# Fitting a nanobody to a ribonuclease P protein

The site on the ribonuclease P protein component of a Rhodothermaceae bacterium poses a mixed chemical problem. A binder must meet a polar loop, acidic side chains and a helix bearing arginines, while also covering proline and aromatic rings that offer mostly nonpolar surface.

Target sequence: MGAAPVQRFPRSMRLKRRRLIRSLFDRSNPEVESVVTANIRILYRFVPRSATGTDAPVQVGFAPGRCRNAVQRNRLRRCMREAWRTHQYLINPKNFPSAESLILMILVRSPKHVEKLSKDIVQAMRSLSNRLNRYQEGVTSGP

Starting nanobody (VHH): QVQLVESGGGLVQPGRSLRLSCAASGYILIVNGMAWYRQAPGKQRELVASIKLDGTTYYADSVKGRFTISRDNGKNTVYLQMNSLKPEDTAVYYCNVFPFRYWGQGTQVTVSS

Predicted starting complex, target first:
Amino acid sequence: MGAAPVQRFPRSMRLKRRRLIRSLFDRSNPEVESVVTANIRILYRFVPRSATGTDAPVQVGFAPGRCRNAVQRNRLRRCMREAWRTHQYLINPKNFPSAESLILMILVRSPKHVEKLSKDIVQAMRSLSNRLNRYQEGVTSGP
Amino acid sequence: QVQLVESGGGLVQPGRSLRLSCAASGYILIVNGMAWYRQAPGKQRELVASIKLDGTTYYADSVKGRFTISRDNGKNTVYLQMNSLKPEDTAVYYCNVFPFRYWGQGTQVTVSS
Repeated sequence: MGAAPVQRFPRSMRLKRRRLIRSLFDRSNPEVESVVTANIRILYRFVPRSATGTDAPVQVGFAPGRCRNAVQRNRLRRCMREAWRTHQYLINPKNFPSAESLILMILVRSPKHVEKLSKDIVQAMRSLSNRLNRYQEGVTSGP
Repeated sequence: QVQLVESGGGLVQPGRSLRLSCAASGYILIVNGMAWYRQAPGKQRELVASIKLDGTTYYADSVKGRFTISRDNGKNTVYLQMNSLKPEDTAVYYCNVFPFRYWGQGTQVTVSS
């Protein structure tokens, strides 16, 4: 894990296409995997990069859940976005399958633990990173 | 490079069983979900069964209760146990590893009297 500058969160990294978002919530879709912590779930899959409408290797969306309090929802969304932005270096696209983009949704499972949310997101991102690194070793280890 | 080899197909009578195997090189099965697809002549390839990293399985309605997908993490092998075979199960069967869609030659299953 290297110390890298905090990256920006440009519009091209935002997961916006409804068809792609819907595909992440389809439990029968064999391409979708998940990582779960106490308060966070990440749903993710790879798609052809052309399907994203951008050249971005990663697109992410945030689902703060059914918050009835606008203050809490805004706080959760900011927390989720900032945790992603400051820790996105954990997800290394150099070793993604050729011409594929990673799409993911970060979902809040329990909004009652807002103060722990950033830590849980980082934990989920580390788990995802470990899984993707092992995938890379299995697929790209040969010349 | 990744290599997937399907095997276990054959010609069998209705009501019999077959077990398909998919052997993969490398670390693929431990870190990826896998699926079995089939393609009958003149039809599109269809999802038959899948297994995710956490072990969660999915089956097409046409095979539920008759087919079972499983994997052996120690052998980099996934299986499709096909019981109570019917003529409509006749197809070439392919395994696939996500996100890569490795389409080898597949293994022919023919169910006929």

Structures and binding changes alike come from a computer model's assessment of each variant, not from measurement. Numbering runs sequentially along each chain and follows no antibody scheme. Every swap is made in the working design, the best binder so far.

At the start, the binder's CDR1 lies against target R134 and Y135, and CDR2 follows the target's S28 to E33 stretch. CDR3 reaches from target P30 and E31 across to F46, P97, Y135 and V139.

## 1. F100P and R101N

What F100P and R101N produce together is much weaker predicted binding. In CDR3, F100 lies against target P97, Y135 and V139, whereas proline meets only target E100. N101 keeps a hydrogen bond to target E31 where arginine has a salt bridge, and binder V31 and L53 also lose packing. The missing aromatic ring is a plausible cause, but the swaps are not separated here.

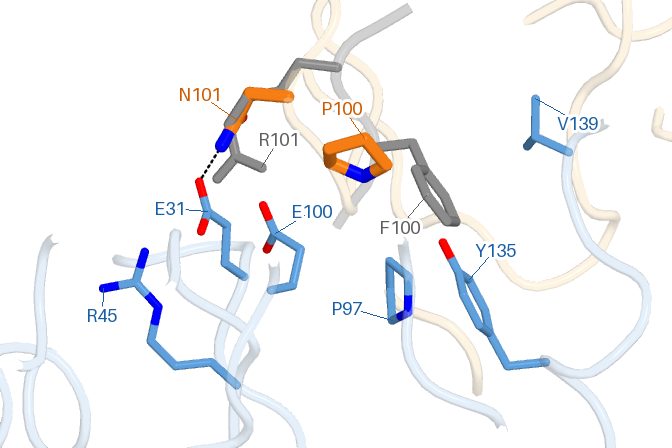
F100P and R101N, with old side chains gray, new ones orange and target residues blue, including E31, P97, E100 and Y135. Only one of the repeated predictions is pictured each time, with dashes for its possible hydrogen bonds; a bond that most other predictions lack is treated as absent in the text.

## 2. L53I and F98V

Given L53I and F98V, the model expects diminished binding. I53 in CDR2 keeps leucine's contacts with target E33 and R131, and V98 in CDR3 still meets target P30 and E31. The binder shifts, however, parting its V31 from target Y135 and its P99 from target P97. Valine may be too small to seat CDR3 as phenylalanine does, though either swap could contribute.

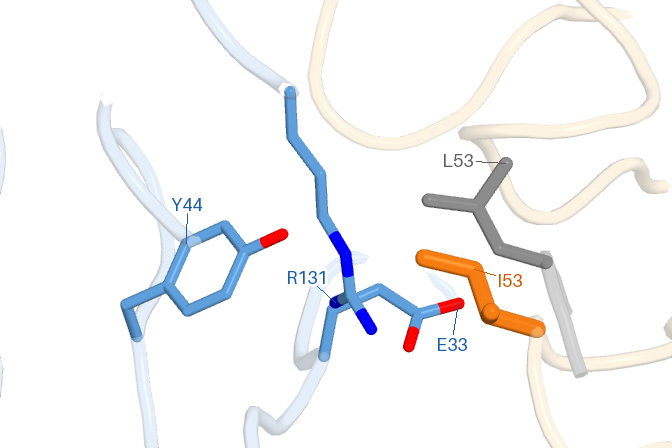
L53I beside target E33, Y44 and R131.

## 3. P99F

Against the working design, P99F is predicted to make a far poorer binder. P99 in CDR3 nestles among target F46, P97 and Y135, and with phenylalanine there the model cannot place the binder reliably. Proline restrains the backbone and offers a compact surface to aromatic rings, so the swap may disturb both loop shape and fit.

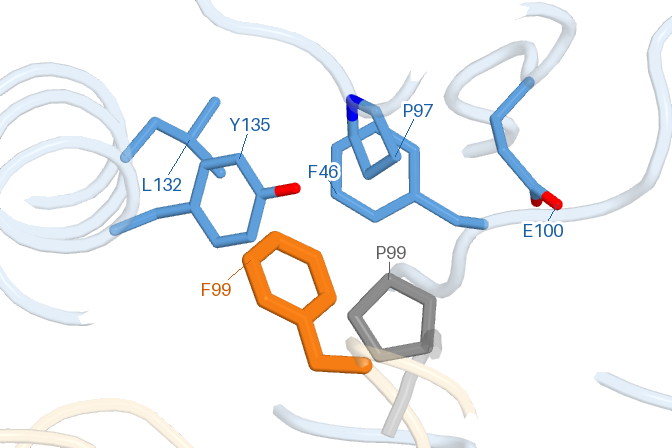
P99F among target F46, P97, L132 and Y135.

## 4. L53R and R101E

In the design with L53R and R101E, modelled recognition of the target is much poorer, and no dependable complex emerges. L53 normally rests against target E33 and R131, while R101 pairs with target E31. Each swap could bring like charges together, R53 near target R131 and E101 near target E31, but that is an inference from the starting structure.

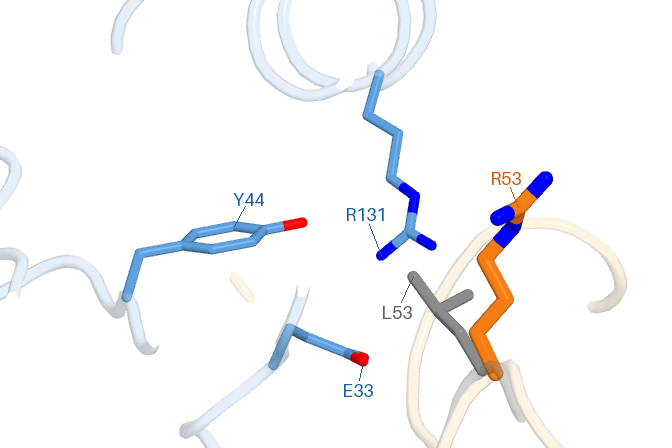
L53R near target E33, Y44 and R131.

## 5. K52W and R101K

The pair K52W and R101K sharply weakens predicted affinity and leaves the binder's placement uncertain. K52 in CDR2 donates hydrogen bonds to the backbone of target N29 and V32, an arrangement that bulky tryptophan is unlikely to reproduce. R101K preserves the positive charge and looks the milder swap, although neither is tested alone.

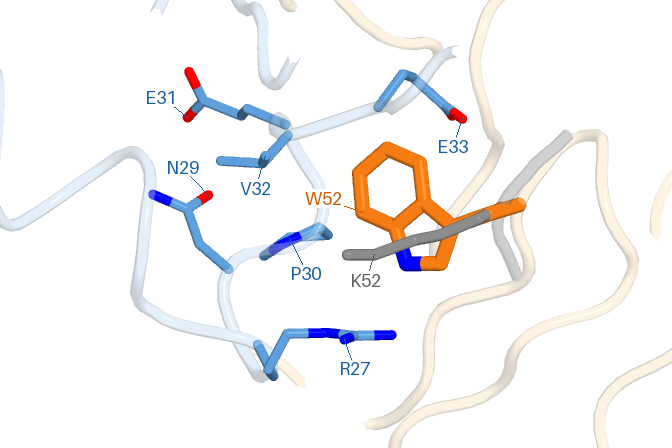
K52W laid onto the earlier design's pose, with target R27 and N29 through E33.

## 6. F98I and F100W

What comes of F98I and F100W is far weaker computed binding, with no trustworthy bound structure. The original CDR3 rings cover separate patches, F98 at target P30 and E31, and F100 at target P97, Y135 and V139. Isoleucine gives up a flat face and tryptophan needs more room, so either could spoil the fit.

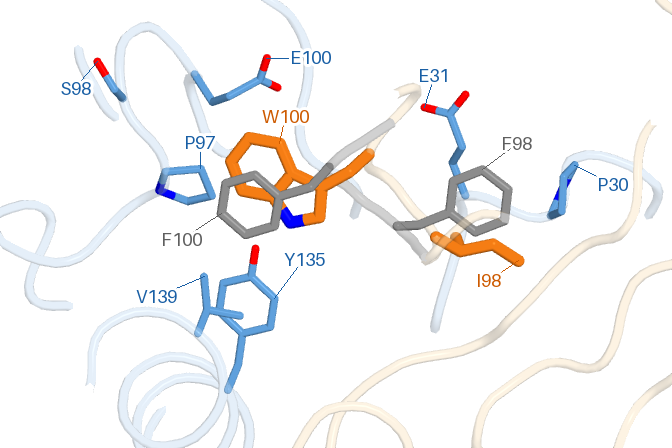
F98I and F100W laid onto the earlier design's pose, near target P30, E31, P97, Y135 and V139.

## 7. L53I

Given L53I alone, the model expects improved binding, and this becomes the working design. Like leucine, isoleucine makes a backbone hydrogen bond to target E33 and leans on target E33 and R131, so the contacts do not explain the gain. Branching nearer the backbone may suit the local shape. The result points to F98V as the liability in design 2.

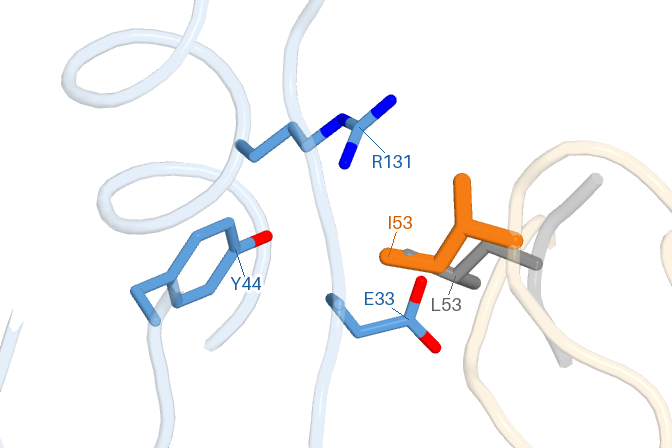
L53I with target E33, Y44 and R131.

## 8. Y27V and N32H

Against the working design, Y27V and N32H are predicted to make a better binder, and both CDR1 swaps are carried forward. Y27 lies against target V139, while valine makes no lasting contact. N32 only grazes target Y135, but histidine settles against it. A ring meeting that tyrosine is a plausible benefit, although this design cannot apportion the credit.

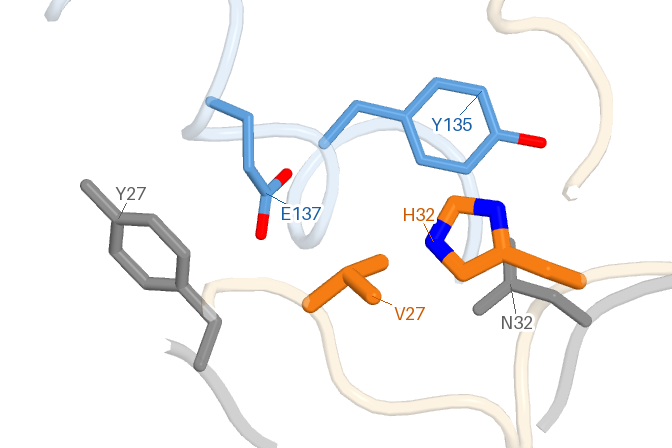
Y27V and N32H near target Y135 and E137, with the old binder laid onto the new pose.

## 9. G26P

In the G26P design, predicted recognition is much poorer. Neither residue at this CDR1 position holds a contact with the target, yet the binder moves. Its I30 replaces V31 against target R134, and its H32 picks up target E33 and a hydrogen bond to target Y44. Glycine allows backbone angles that proline cannot adopt, so the swap probably reshapes the loop at a cost the new contacts do not repay.

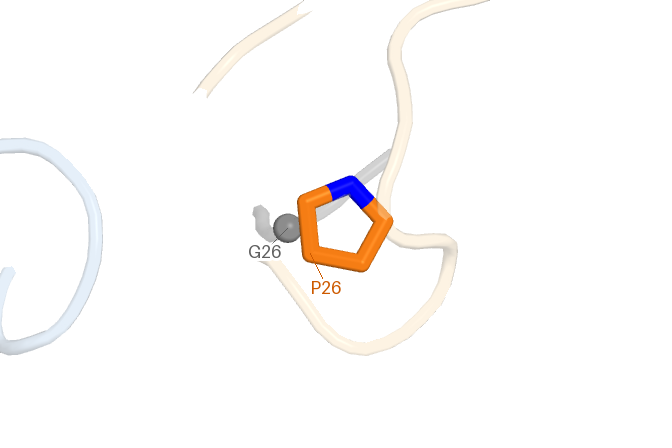
G26P, with no target residue close enough to be drawn.

## 10. D54L

The swap D54L leaves predicted affinity about as it is, and is not kept. In CDR2, aspartate merely brushes target S34 and leucine meets it more fully, while binder F100 gains contact with target P97. A small polar serine presumably offers little reward for added hydrophobic surface.

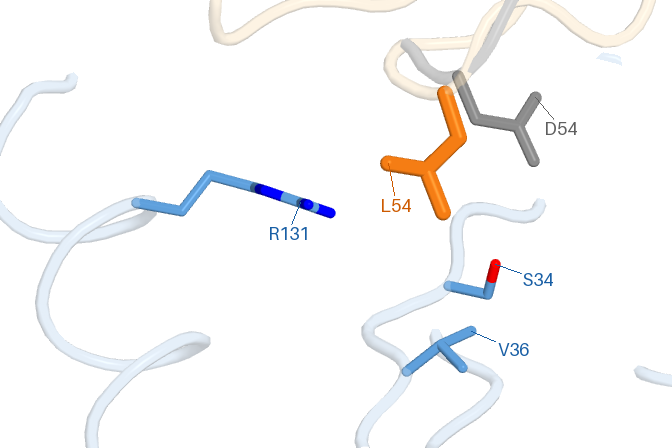
D54L beside target S34, V36 and R131.

## 11. V31L and F98L

What V31L and F98L produce is much weaker modelled binding, with no reliable placement. V31 in CDR1 normally sits against target R134, and F98 covers target P30 and E31. Both swaps preserve hydrophobicity, which suggests that shape matters at one or both positions.

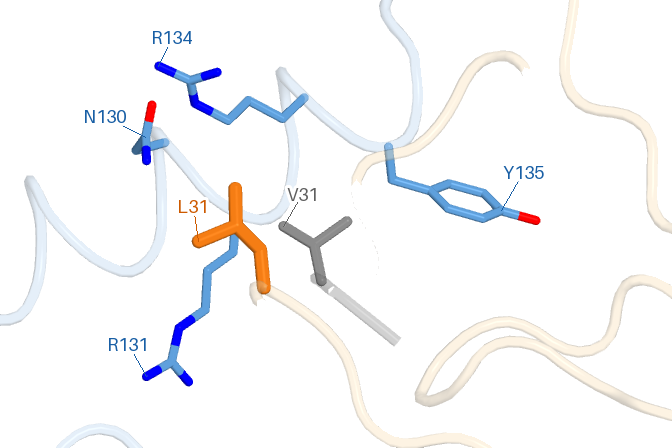
V31L near target N130, R131, R134 and Y135.

## 12. Y58H and P99Y

Given Y58H and P99Y, the model expects reduced binding. H58 in CDR2 retains tyrosine's contact with target S28. Y99 keeps proline's partners, target F46, P97 and Y135, and adds a hydrogen bond to the backbone of target N95. Binder Q1 and I28 also reach target T140 and G138, respectively. These gains leave the decline unexplained, though losing proline's backbone restraint would fit both this design and design 3.

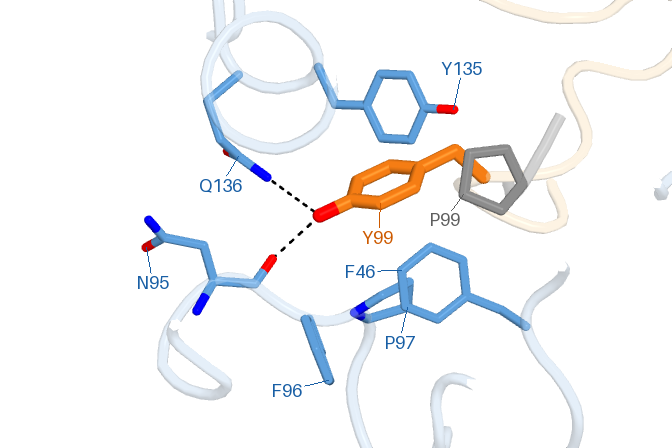
P99Y among target F46, N95, P97 and Y135.

## 13. V27Y

Against the working design, V27Y is predicted to make a poorer binder, so valine stays. Valine stands clear of the target, and the restored tyrosine only skims target V139. The binder shifts: its H32 trades target Y135 for E33 and Y44, its V31 leaves target R134, and its P99 leaves target Y135. With H32 present, valine is therefore preferred at position 27, perhaps for the way it seats CDR1.

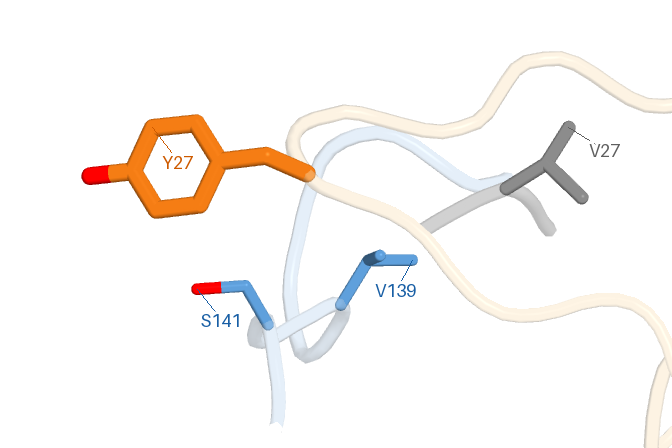
V27Y near target V139 and S141, with the old binder laid onto the new pose.

## 14. Y58F and F98L

In the design with Y58F and F98L, computed recognition is far poorer, and the model settles on no credible complex. Y58F removes a hydroxyl from the residue beside target S28, while F98L removes the ring over target P30 and E31. Every design that replaces F98 fares worse, which implicates the ring, although a second swap is always present.

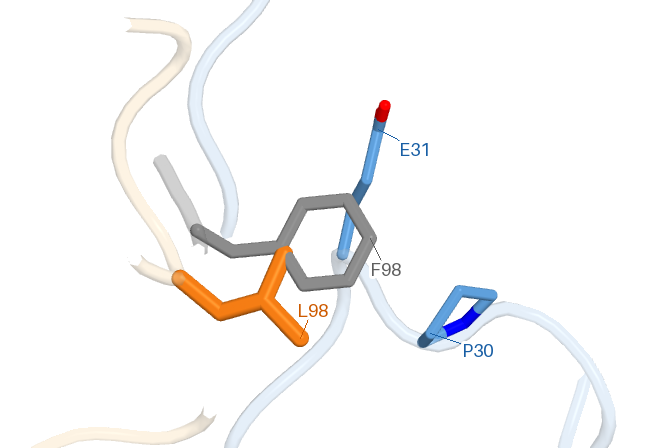
F98L beside target P30 and E31.

## 15. Y58N and R101N

The pair Y58N and R101N improves predicted affinity, and both swaps are kept. N58 still meets target S28, while position 101 gives up salt bridges to target E31 and E100 and no longer engages the target. Elsewhere, binder G26 gains a backbone-to-backbone hydrogen bond with target V139, binder I28 meets target G138, and binder K52 bonds to the backbone of target R27.

These contacts may outweigh the salt bridges, which often contribute little when exposed to water, but neither swap can take sole credit. The result also suggests that F100P is the main problem in design 1, though the backgrounds differ.

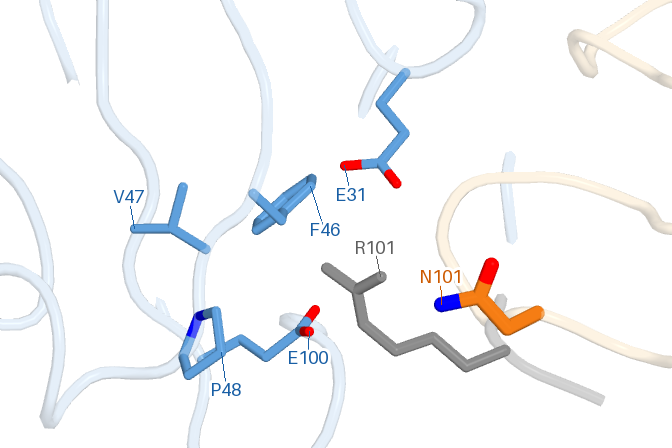
R101N with target E31, F46, P48 and E100.

## The resulting design

Design 15 is the best overall. It carries Y27V, N32H, L53I, Y58N and R101N, and is predicted to bind far better than the start, with a confidently modelled interface.

Final sequence: QVQLVESGGGLVQPGRSLRLSCAASGVILIVHGMAWYRQAPGKQRELVASIKIDGTTNYADSVKGRFTISRDNGKNTVYLQMNSLKPEDTAVYYCNVFPFNYWGQGTQVTVSS

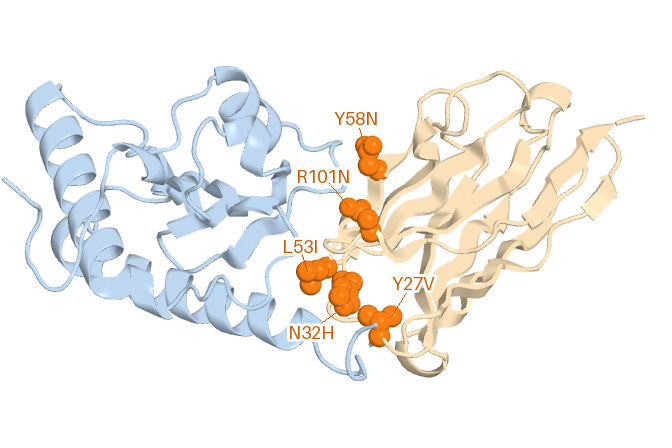
The whole final complex, with the target pale blue, the binder pale orange and side chains that differ from the start as orange spheres.

## What this target wants

The predictions favor keeping F98, P99 and F100 in CDR3. These supply a flat ring over target P30 and E31, a compact proline among target F46, P97 and Y135, and another ring against target F96, P97 and Y135. Only P99 is tested alone, so the case for the phenylalanines rests on paired swaps.

In CDR2, the favored design uses K52 to hydrogen-bond to the backbone of target R27, N29 and V32, and a branched I53 against target E33, R131 and Y135. Binder position 54 accepts aspartate or leucine, and asparagine serves at 58 and 101 together, so the starting salt bridge appears dispensable. In CDR1, the predictions favor flexible G26 and compact V27, with V31 against target R134 and H32 against target Y135.

The predictions argue against proline at binder position 26, large aromatics at 99, and tyrosine at 27 alongside H32. Less directly, they discourage replacing either CDR3 phenylalanine, adding bulk at 31 or 52, and placing like charges beside target R131 or E31. Added contacts alone do not ensure better predicted binding, and swaps that shift the binder's seating consistently fare worse.